Mutations in a minibinder designed against a DUF86 domain-containing protein

The binder covers a largely helical surface of a DUF86 domain-containing protein from Polaromonas eurypsychrophila, where a strip of hydrophobic side chains is bordered by polar and charged residues. All structures and outcomes here are computed, and none has been confirmed by experiment.

Target sequence: MARLNPQVDYVQELLALRKIYACVQPQARWNVIAQRLGQSEIGPARLVTVVSAVKALARSLLVHAQSGSAADTSAVYGKHKYKEPQVLIESLLAHHRLPEPHAHFTEDTWPLFKHAVNFRNLVVHECTYLGQDKFPSLIAAAEEILDALIELGGIRVNAHA

Starting binder, 63 residues: VADDNYNFLGVLFSLPGVSATIVKRFVDSGDMDALRRLARERGLSPEEAERLARNFKAAFFPQ

In silico complex, binder last:
Amino acid sequence: MARLNPQVDYVQELLALRKIYACVQPQARWNVIAQRLGQSEIGPARLVTVVSAVKALARSLLVHAQSGSAADTSAVYGKHKYKEPQVLIESLLAHHRLPEPHAHFTEDTWPLFKHAVNFRNLVVHECTYLGQDKFPSLIAAAEEILDALIELGGIRVNAHA
Amino acid sequence: VADDNYNFLGVLFSLPGVSATIVKRFVDSGDMDALRRLARERGLSPEEAERLARNFKAAFFPQ
């Protein structure tokens, strides 16, 4: 018995979601990210979520900063969709003529964030939780980067319900 | 004229029968009258449907 529903086109759904994320303005993209960040998660799951939030927001900010129109947005998104979070942030700061990340962020935040990316990759590829005693500092660094991106993008983050 | 904390995409995807394919059609067409009609058919009040459409337009078709 096949479990695939012929009324659901998973390829079309995936492509549609990618287009939606590519085209939507950063404030609205952030609102989706913020909903995901508000979920209760611990340990490896939280590290993955926060690093992914940083990547998604950095890419959205970079894509829209470099785009002149909706048609340009999709093409620019394609150039950046597979880049590591640290590369996206470097490009974003350079676009705004800001100092390189090591100088732009506090002294230990950027090195810790690069470790956060590596540990997130380990968690994902090895399906592991080992070493999670190291994660709180990595998560905090990623959250500091996220806050800086929110400020850079002029994104409003009210706690109202 | 988007609301700062309104996750309109989350609301839209929560509606019965709404899929990414359907949402993309509105991204492509910009037909906010059709979006309001869909939102109301799928359970939103007129005020909620108007708020959703207003935020959708601002997020995909900025001035």

Each design is compared with the parent sequence, meaning the best binder up to that point.

1. Following N7H/A20L, the complex shows greatly impaired predicted binding. In the parent sequence, binder Asn7 lies against target Asn31 and Val32, while Ala20 in helix 2 nestles among target Glu13, Ala16 and Leu17. The variant cannot be placed reliably. Leucine may overfill the alanine site, although His7 could also contribute.

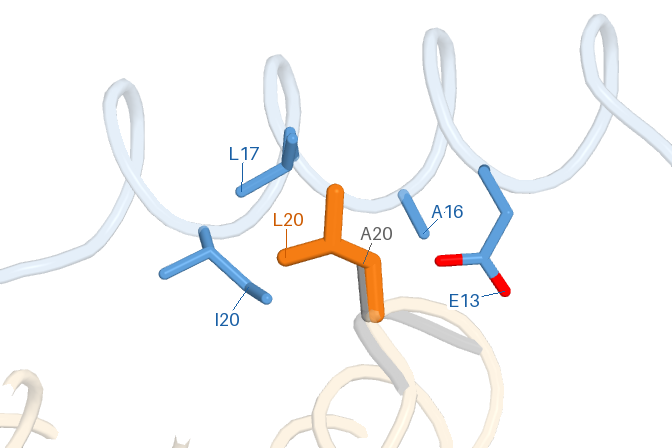
A20L, overlaid on the parent pose, near target Glu13, Ala16, Leu17 and Ile20, with the old side chain gray, the new one orange and target residues blue. In every panel, a dashed line is a polar contact in that particular model; the description keeps to bonds found in a majority of the models.

2. For D28N/F60V, the computed verdict is an impaired binder. Binder residue 28 only grazes target Lys19 in either form. Phe60 in helix 4 covers target Ile20, Cys23 and Val24, whereas valine merely brushes Val24, and binder Phe13 also loses Ile20. Reduced hydrophobic coverage is the likelier cause, though removing a negative charge near Lys19 may matter.

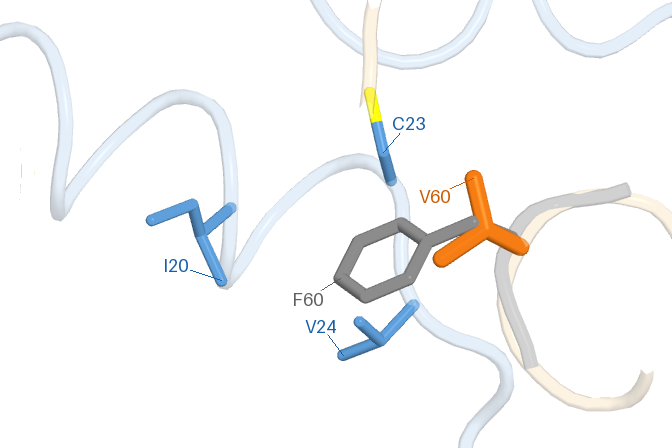
F60V with target Ile20, Cys23 and Val24.

3. F13Y is expected to lower affinity for the target sharply. Binder Phe13 in helix 1 rests on target Leu17 and Ile20, but tyrosine keeps only Leu17. The added hydroxyl probably suits this nonpolar surface poorly and shifts the ring.

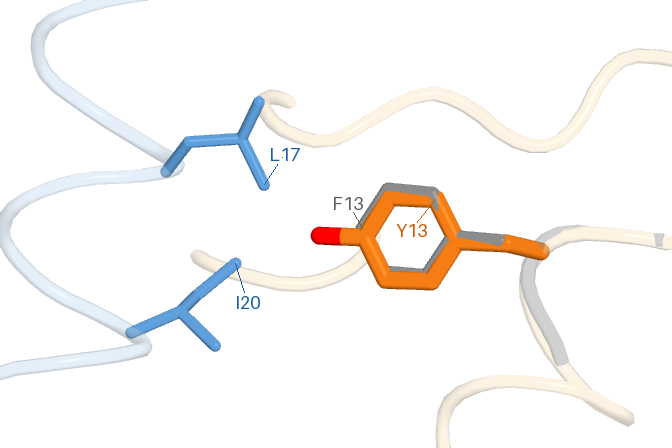
F13Y with target Leu17 and Ile20.

4. For the binder carrying S19F, predicted association is strongly disfavored relative to the parent sequence. Ser19, in the loop before helix 2, hydrogen-bonds to target Glu13, and with phenylalanine the model finds no dependable binding position. The ring cannot supply that bond and may be too bulky beside the carboxylate.

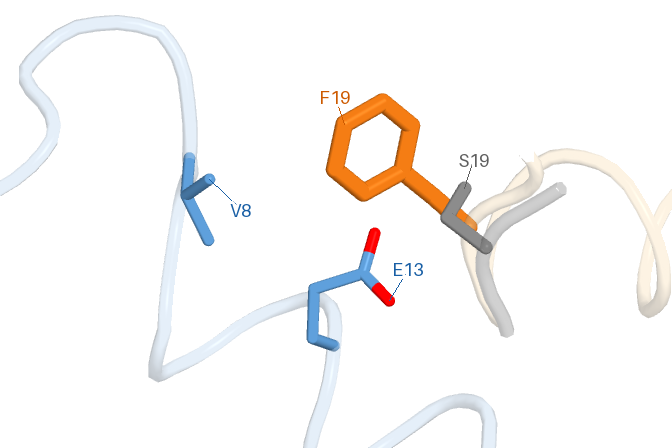
S19F with target Val8 and Glu13.

5. N7L/F13I greatly weakens predicted binding. Binder Leu7 keeps target Asn31 and trades Val32 for Gln35, while Ile13 makes no lasting contact where phenylalanine reached Leu17 and Ile20. Binder Leu9 and Ala20 also lose some packing. The shorter, branched residue at 13 plausibly loosens the hydrophobic center, but its effect cannot be separated from that of Leu7.

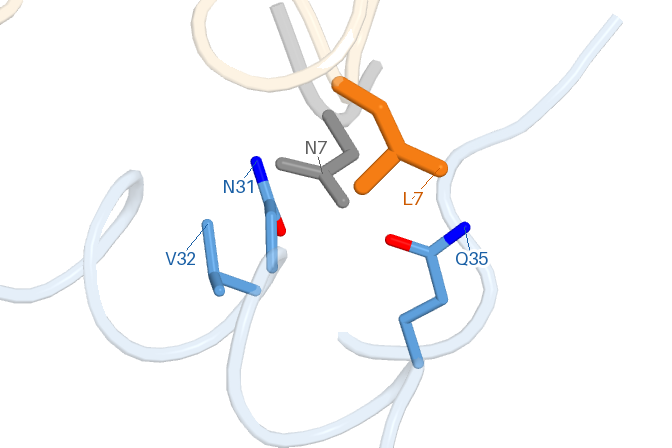
N7L with target Asn31, Val32 and Gln35.

6. The F8P/S14G variant is modelled as neither stronger nor weaker than the parent sequence. Proline gives up the contact of binder Phe8 with target Ala28, and residue 14 has no persistent target contact before or after. The Ala28 contact therefore seems dispensable. The parent sequence is retained.

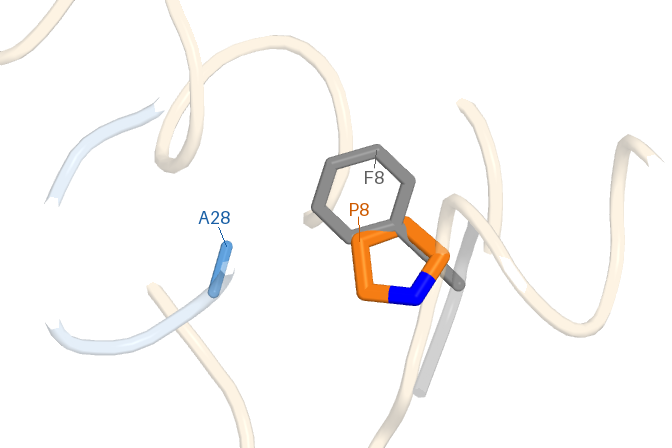
F8P with target Ala28.

7. Following D4E/T21M, predicted binding is essentially unchanged. In the binder's N-terminal loop, Glu4 preserves the backbone hydrogen bonds to target Gln27 and Asn31 and the salt bridge to Arg156, and adds packing against Gln27. Met21 in helix 2 loses the threonine side-chain bond to target Glu13 but keeps the backbone bond and lies against Gln12 and Glu13. New packing may offset the lost bond. Neither mutation is carried forward.

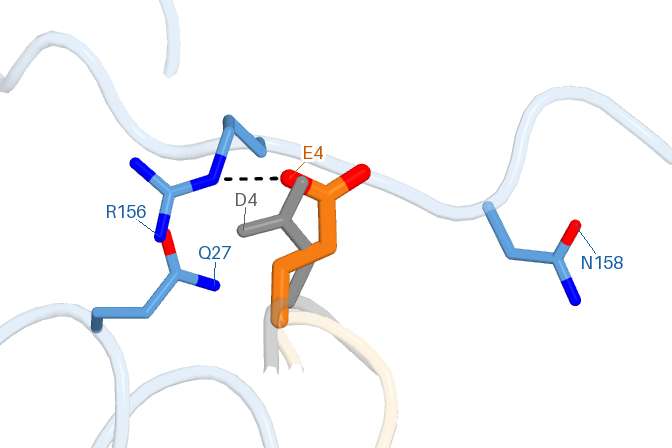
D4E with target Gln27, Arg156 and Asn158.

8. For L9I/V23Y, the computed verdict is a severely impaired binder. In the parent sequence, Leu9 in helix 1 and Val23 in helix 2 both meet target Ile20, and Leu9 also reaches Val32. The variant's placement is uncertain. Altered branching at 9 or a large ring at 23 could each disturb this close fit.

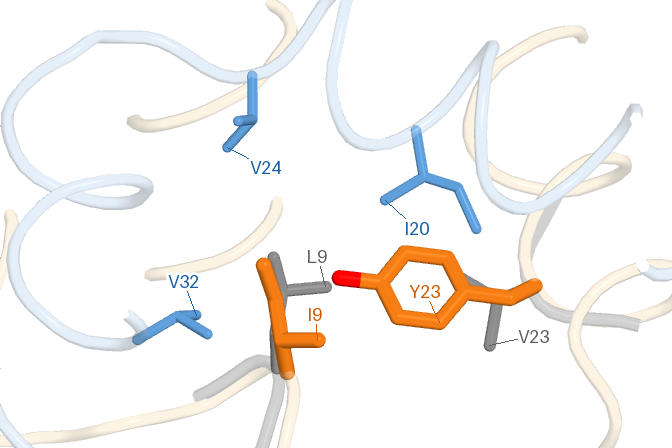
L9I/V23Y with target Ile20, Val24 and Val32.

9. S14R/K24A is expected to raise affinity for the target. Binder residue 14 still makes no sustained target contact. Lys24 in helix 2 lies against target Ala16 and Lys19, and alanine keeps only Ala16. Removing a positive charge beside Lys19 may relieve repulsion, but neither mutation is tested alone. This design becomes the parent sequence.

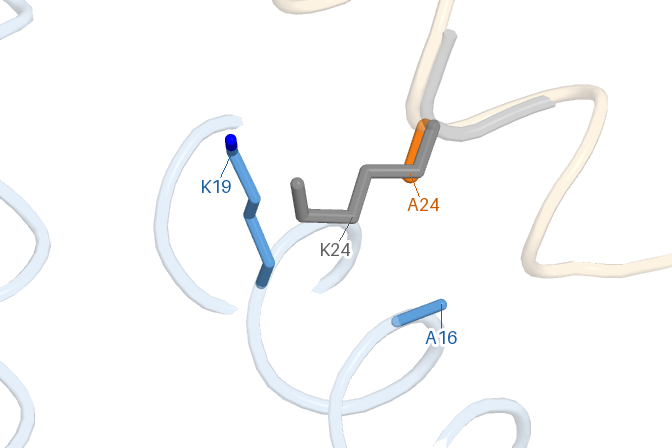
K24A with target Ala16 and Lys19.

10. With T21K, predicted association is disfavored relative to the new parent sequence. Lysine keeps the backbone bond to target Glu13 but loses both the side-chain bond and the contact with Gln12, and forms no salt bridge in return. Binder Asp4 also loses its backbone bond to target Asn31. Because Met21 in design 7 also lacks the side-chain bond, the lost packing may be the more important difference.

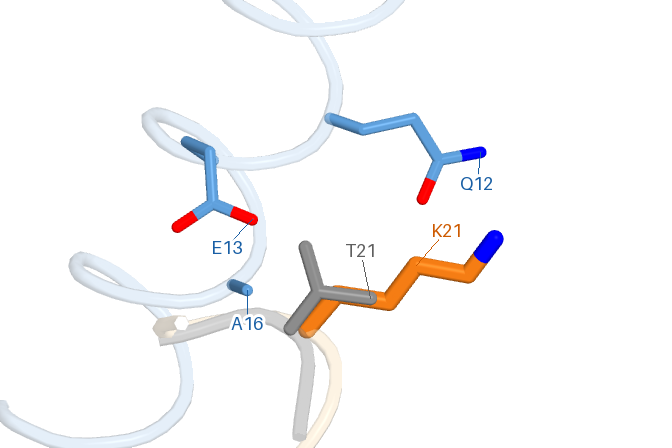
T21K with target Gln12, Glu13 and Ala16.

11. D4I/A20V markedly weakens predicted binding. No trustworthy complex emerges, so the fate of the Asp4 backbone bonds to target Gln27 and Asn31 is unknown. As in design 1, a larger residue replaces binder Ala20 against target Glu13, Ala16 and Leu17. This suggests a tight size limit, although both designs carry a second mutation.

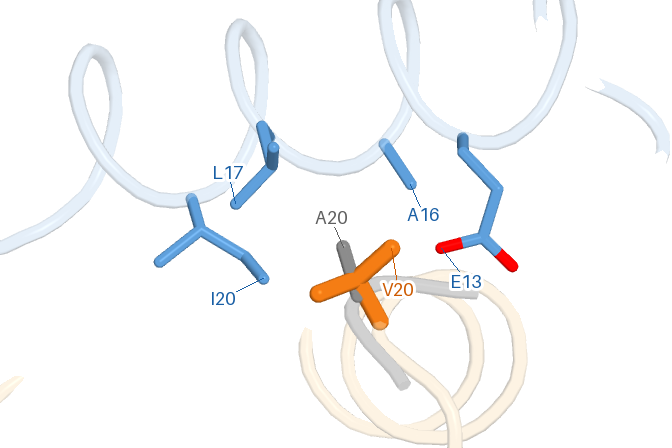
A20V with target Glu13, Ala16, Leu17 and Ile20.

12. The D4S/V23P variant is modelled as a much weaker binder. Ser4 stays against target Arg156 and bonded to Asn31 but loses the backbone bond to Gln27. Pro23 still meets target Ile20, yet binder Thr21 loses its backbone bond to Glu13 and binder Val27 leaves Cys23. Proline lacks an amide hydrogen and may distort helix 2, which would account for the changes on either side of it.

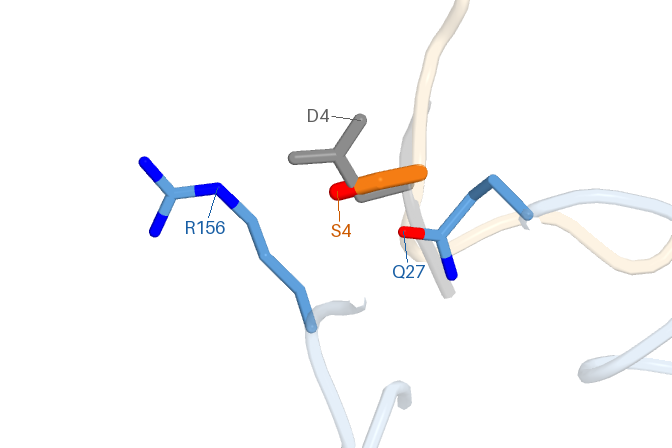
D4S with target Gln27 and Arg156.

13. Following D4Y/F60L, the complex shows greatly impaired predicted binding. Binder Tyr4 keeps the backbone bonds and the Arg156 contact, whereas Leu60 no longer engages target Ile20, Cys23 or Val24. Together with design 2, this points to a need for the broad ring at 60, though the lost charge at 4 may contribute.

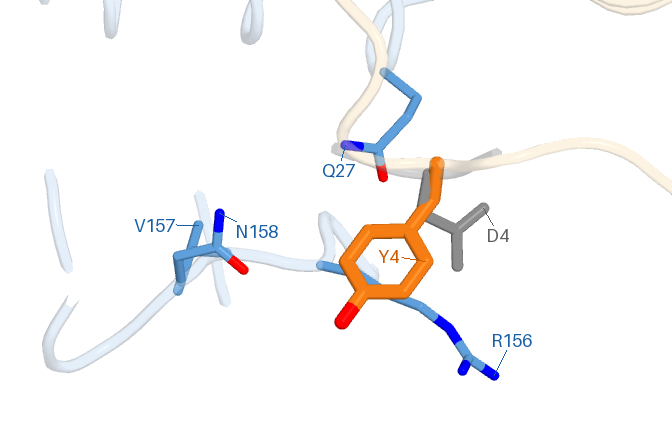
D4Y with target Gln27, Arg156, Val157 and Asn158.

14. For A58K, the computed verdict is an improved binder. Residue 58 in helix 4 only skims target Gln25 as either alanine or lysine. Elsewhere, binder Asn5 gains hydrogen bonds to target Asn31 and the backbone of Arg156. The benefit may thus be indirect, and the contacts do not show how lysine produces it. A58K joins the parent sequence.

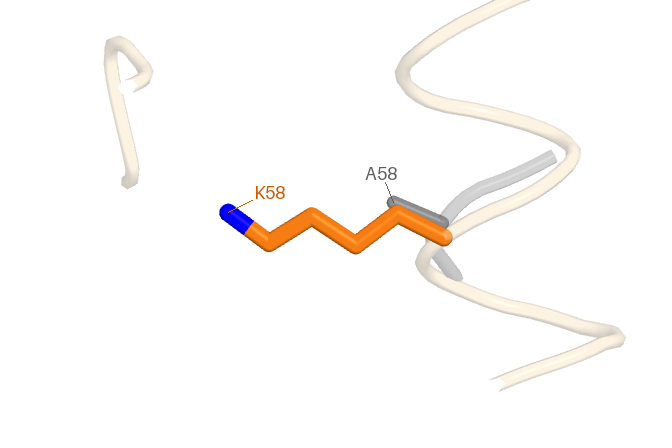
A58K, with no target residue near enough to be drawn.

15. A24S/K58W is expected to lower affinity substantially. Binder Ser24 keeps the contact with target Ala16. Trp58 gains a backbone bond to target Gln25 and lies across Gln25, Gln27 and Ala28, but binder Asp4 loses its backbone bonds to Gln27 and Asn31, and Asn5 its bond to Asn31. The indole may displace the N-terminal loop at a cost exceeding its own new contacts. A penalty from Ser24 is not excluded.

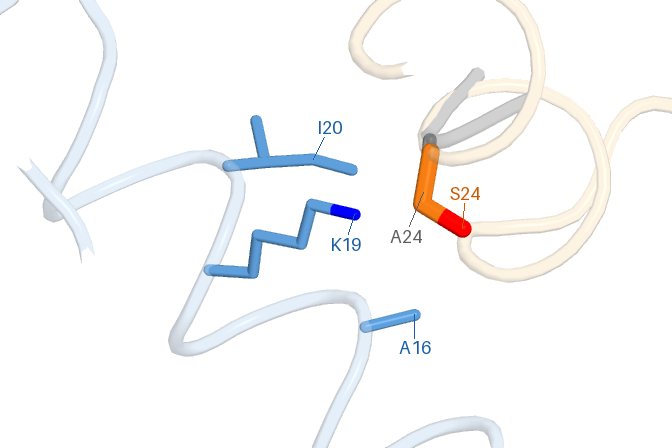
A24S with target Ala16, Lys19 and Ile20.

16. For the binder carrying F8V/K57R, predicted association is on par with the parent sequence. Val8 gives up the contact with target Ala28, and residue 57 in helix 4 stays positively charged and clear of the target. Neither mutation is kept.

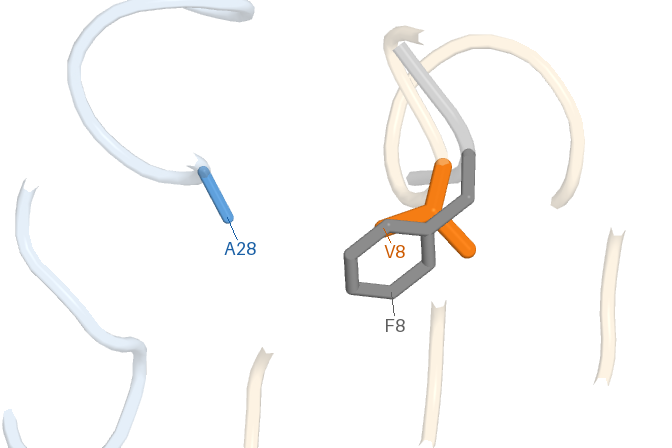
F8V, from the F8V/K57R design, with target Ala28.

17. F8V alone has no appreciable effect on predicted binding. The contact of binder Phe8 with target Ala28 is again lost, now with no second mutation to compensate, supporting the view that this ring contributes little. The parent sequence is unchanged.

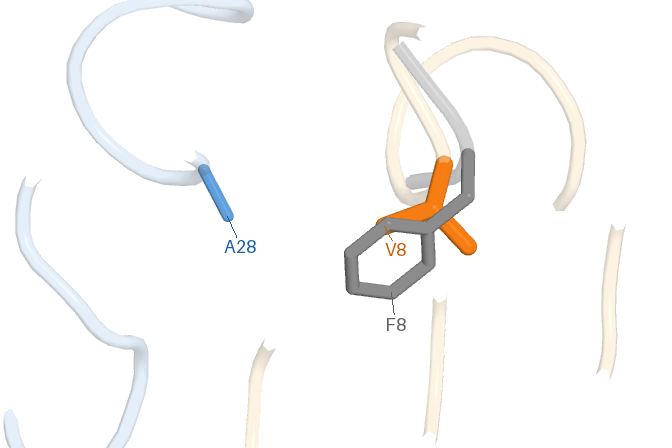
F8V as a single mutation, with target Ala28.

The best design overall is design 14, which carries S14R/K24A/A58K. It is predicted to bind far better than the starting binder, and its interface is modelled with confidence. Its Asp28 forms a salt bridge with target Lys19, the residue that Lys24 originally adjoined.

Final binder: VADDNYNFLGVLFRLPGVSATIVARFVDSGDMDALRRLARERGLSPEEAERLARNFKKAFFPQ

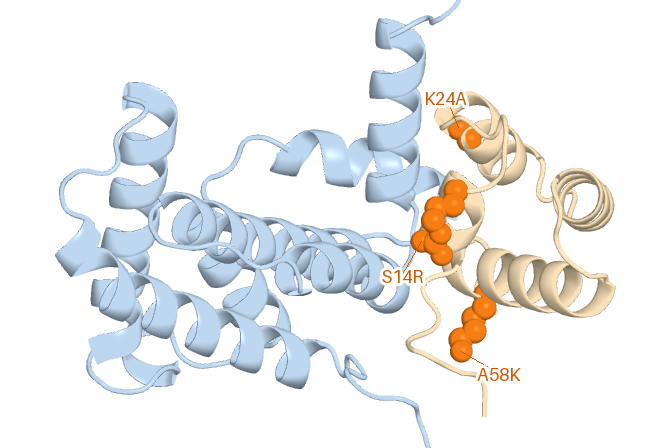
The final complex, with the target pale blue, the binder pale orange and the side chains that differ from the start shown as orange spheres.

The predictions favor a binder that covers target Leu17, Ile20, Cys23, Val24 and Val32 with closely fitted nonpolar side chains: phenylalanine at binder positions 13 and 60, leucine at 9 and valine at 23. Near target Glu13, they favor a small hydrogen-bonding residue at 19, alanine at 20, and a residue at 21 that keeps contact with Gln12. Beside target Lys19, a small neutral residue at 24 and an acid at 28 appear suitable. The binder's N-terminal loop should keep its hydrogen bonds to target Gln27 and Asn31, with an acidic residue at 4 the best-supported choice. Lysine is favored at 58, while position 8 tolerates substitution.

The predictions disfavor Tyr13, Phe19 and Lys21, each tested alone. On the less direct evidence of paired mutations, they also argue against aliphatic replacements for either central phenylalanine, larger residues at 20, proline or tyrosine at 23, and tryptophan at 58.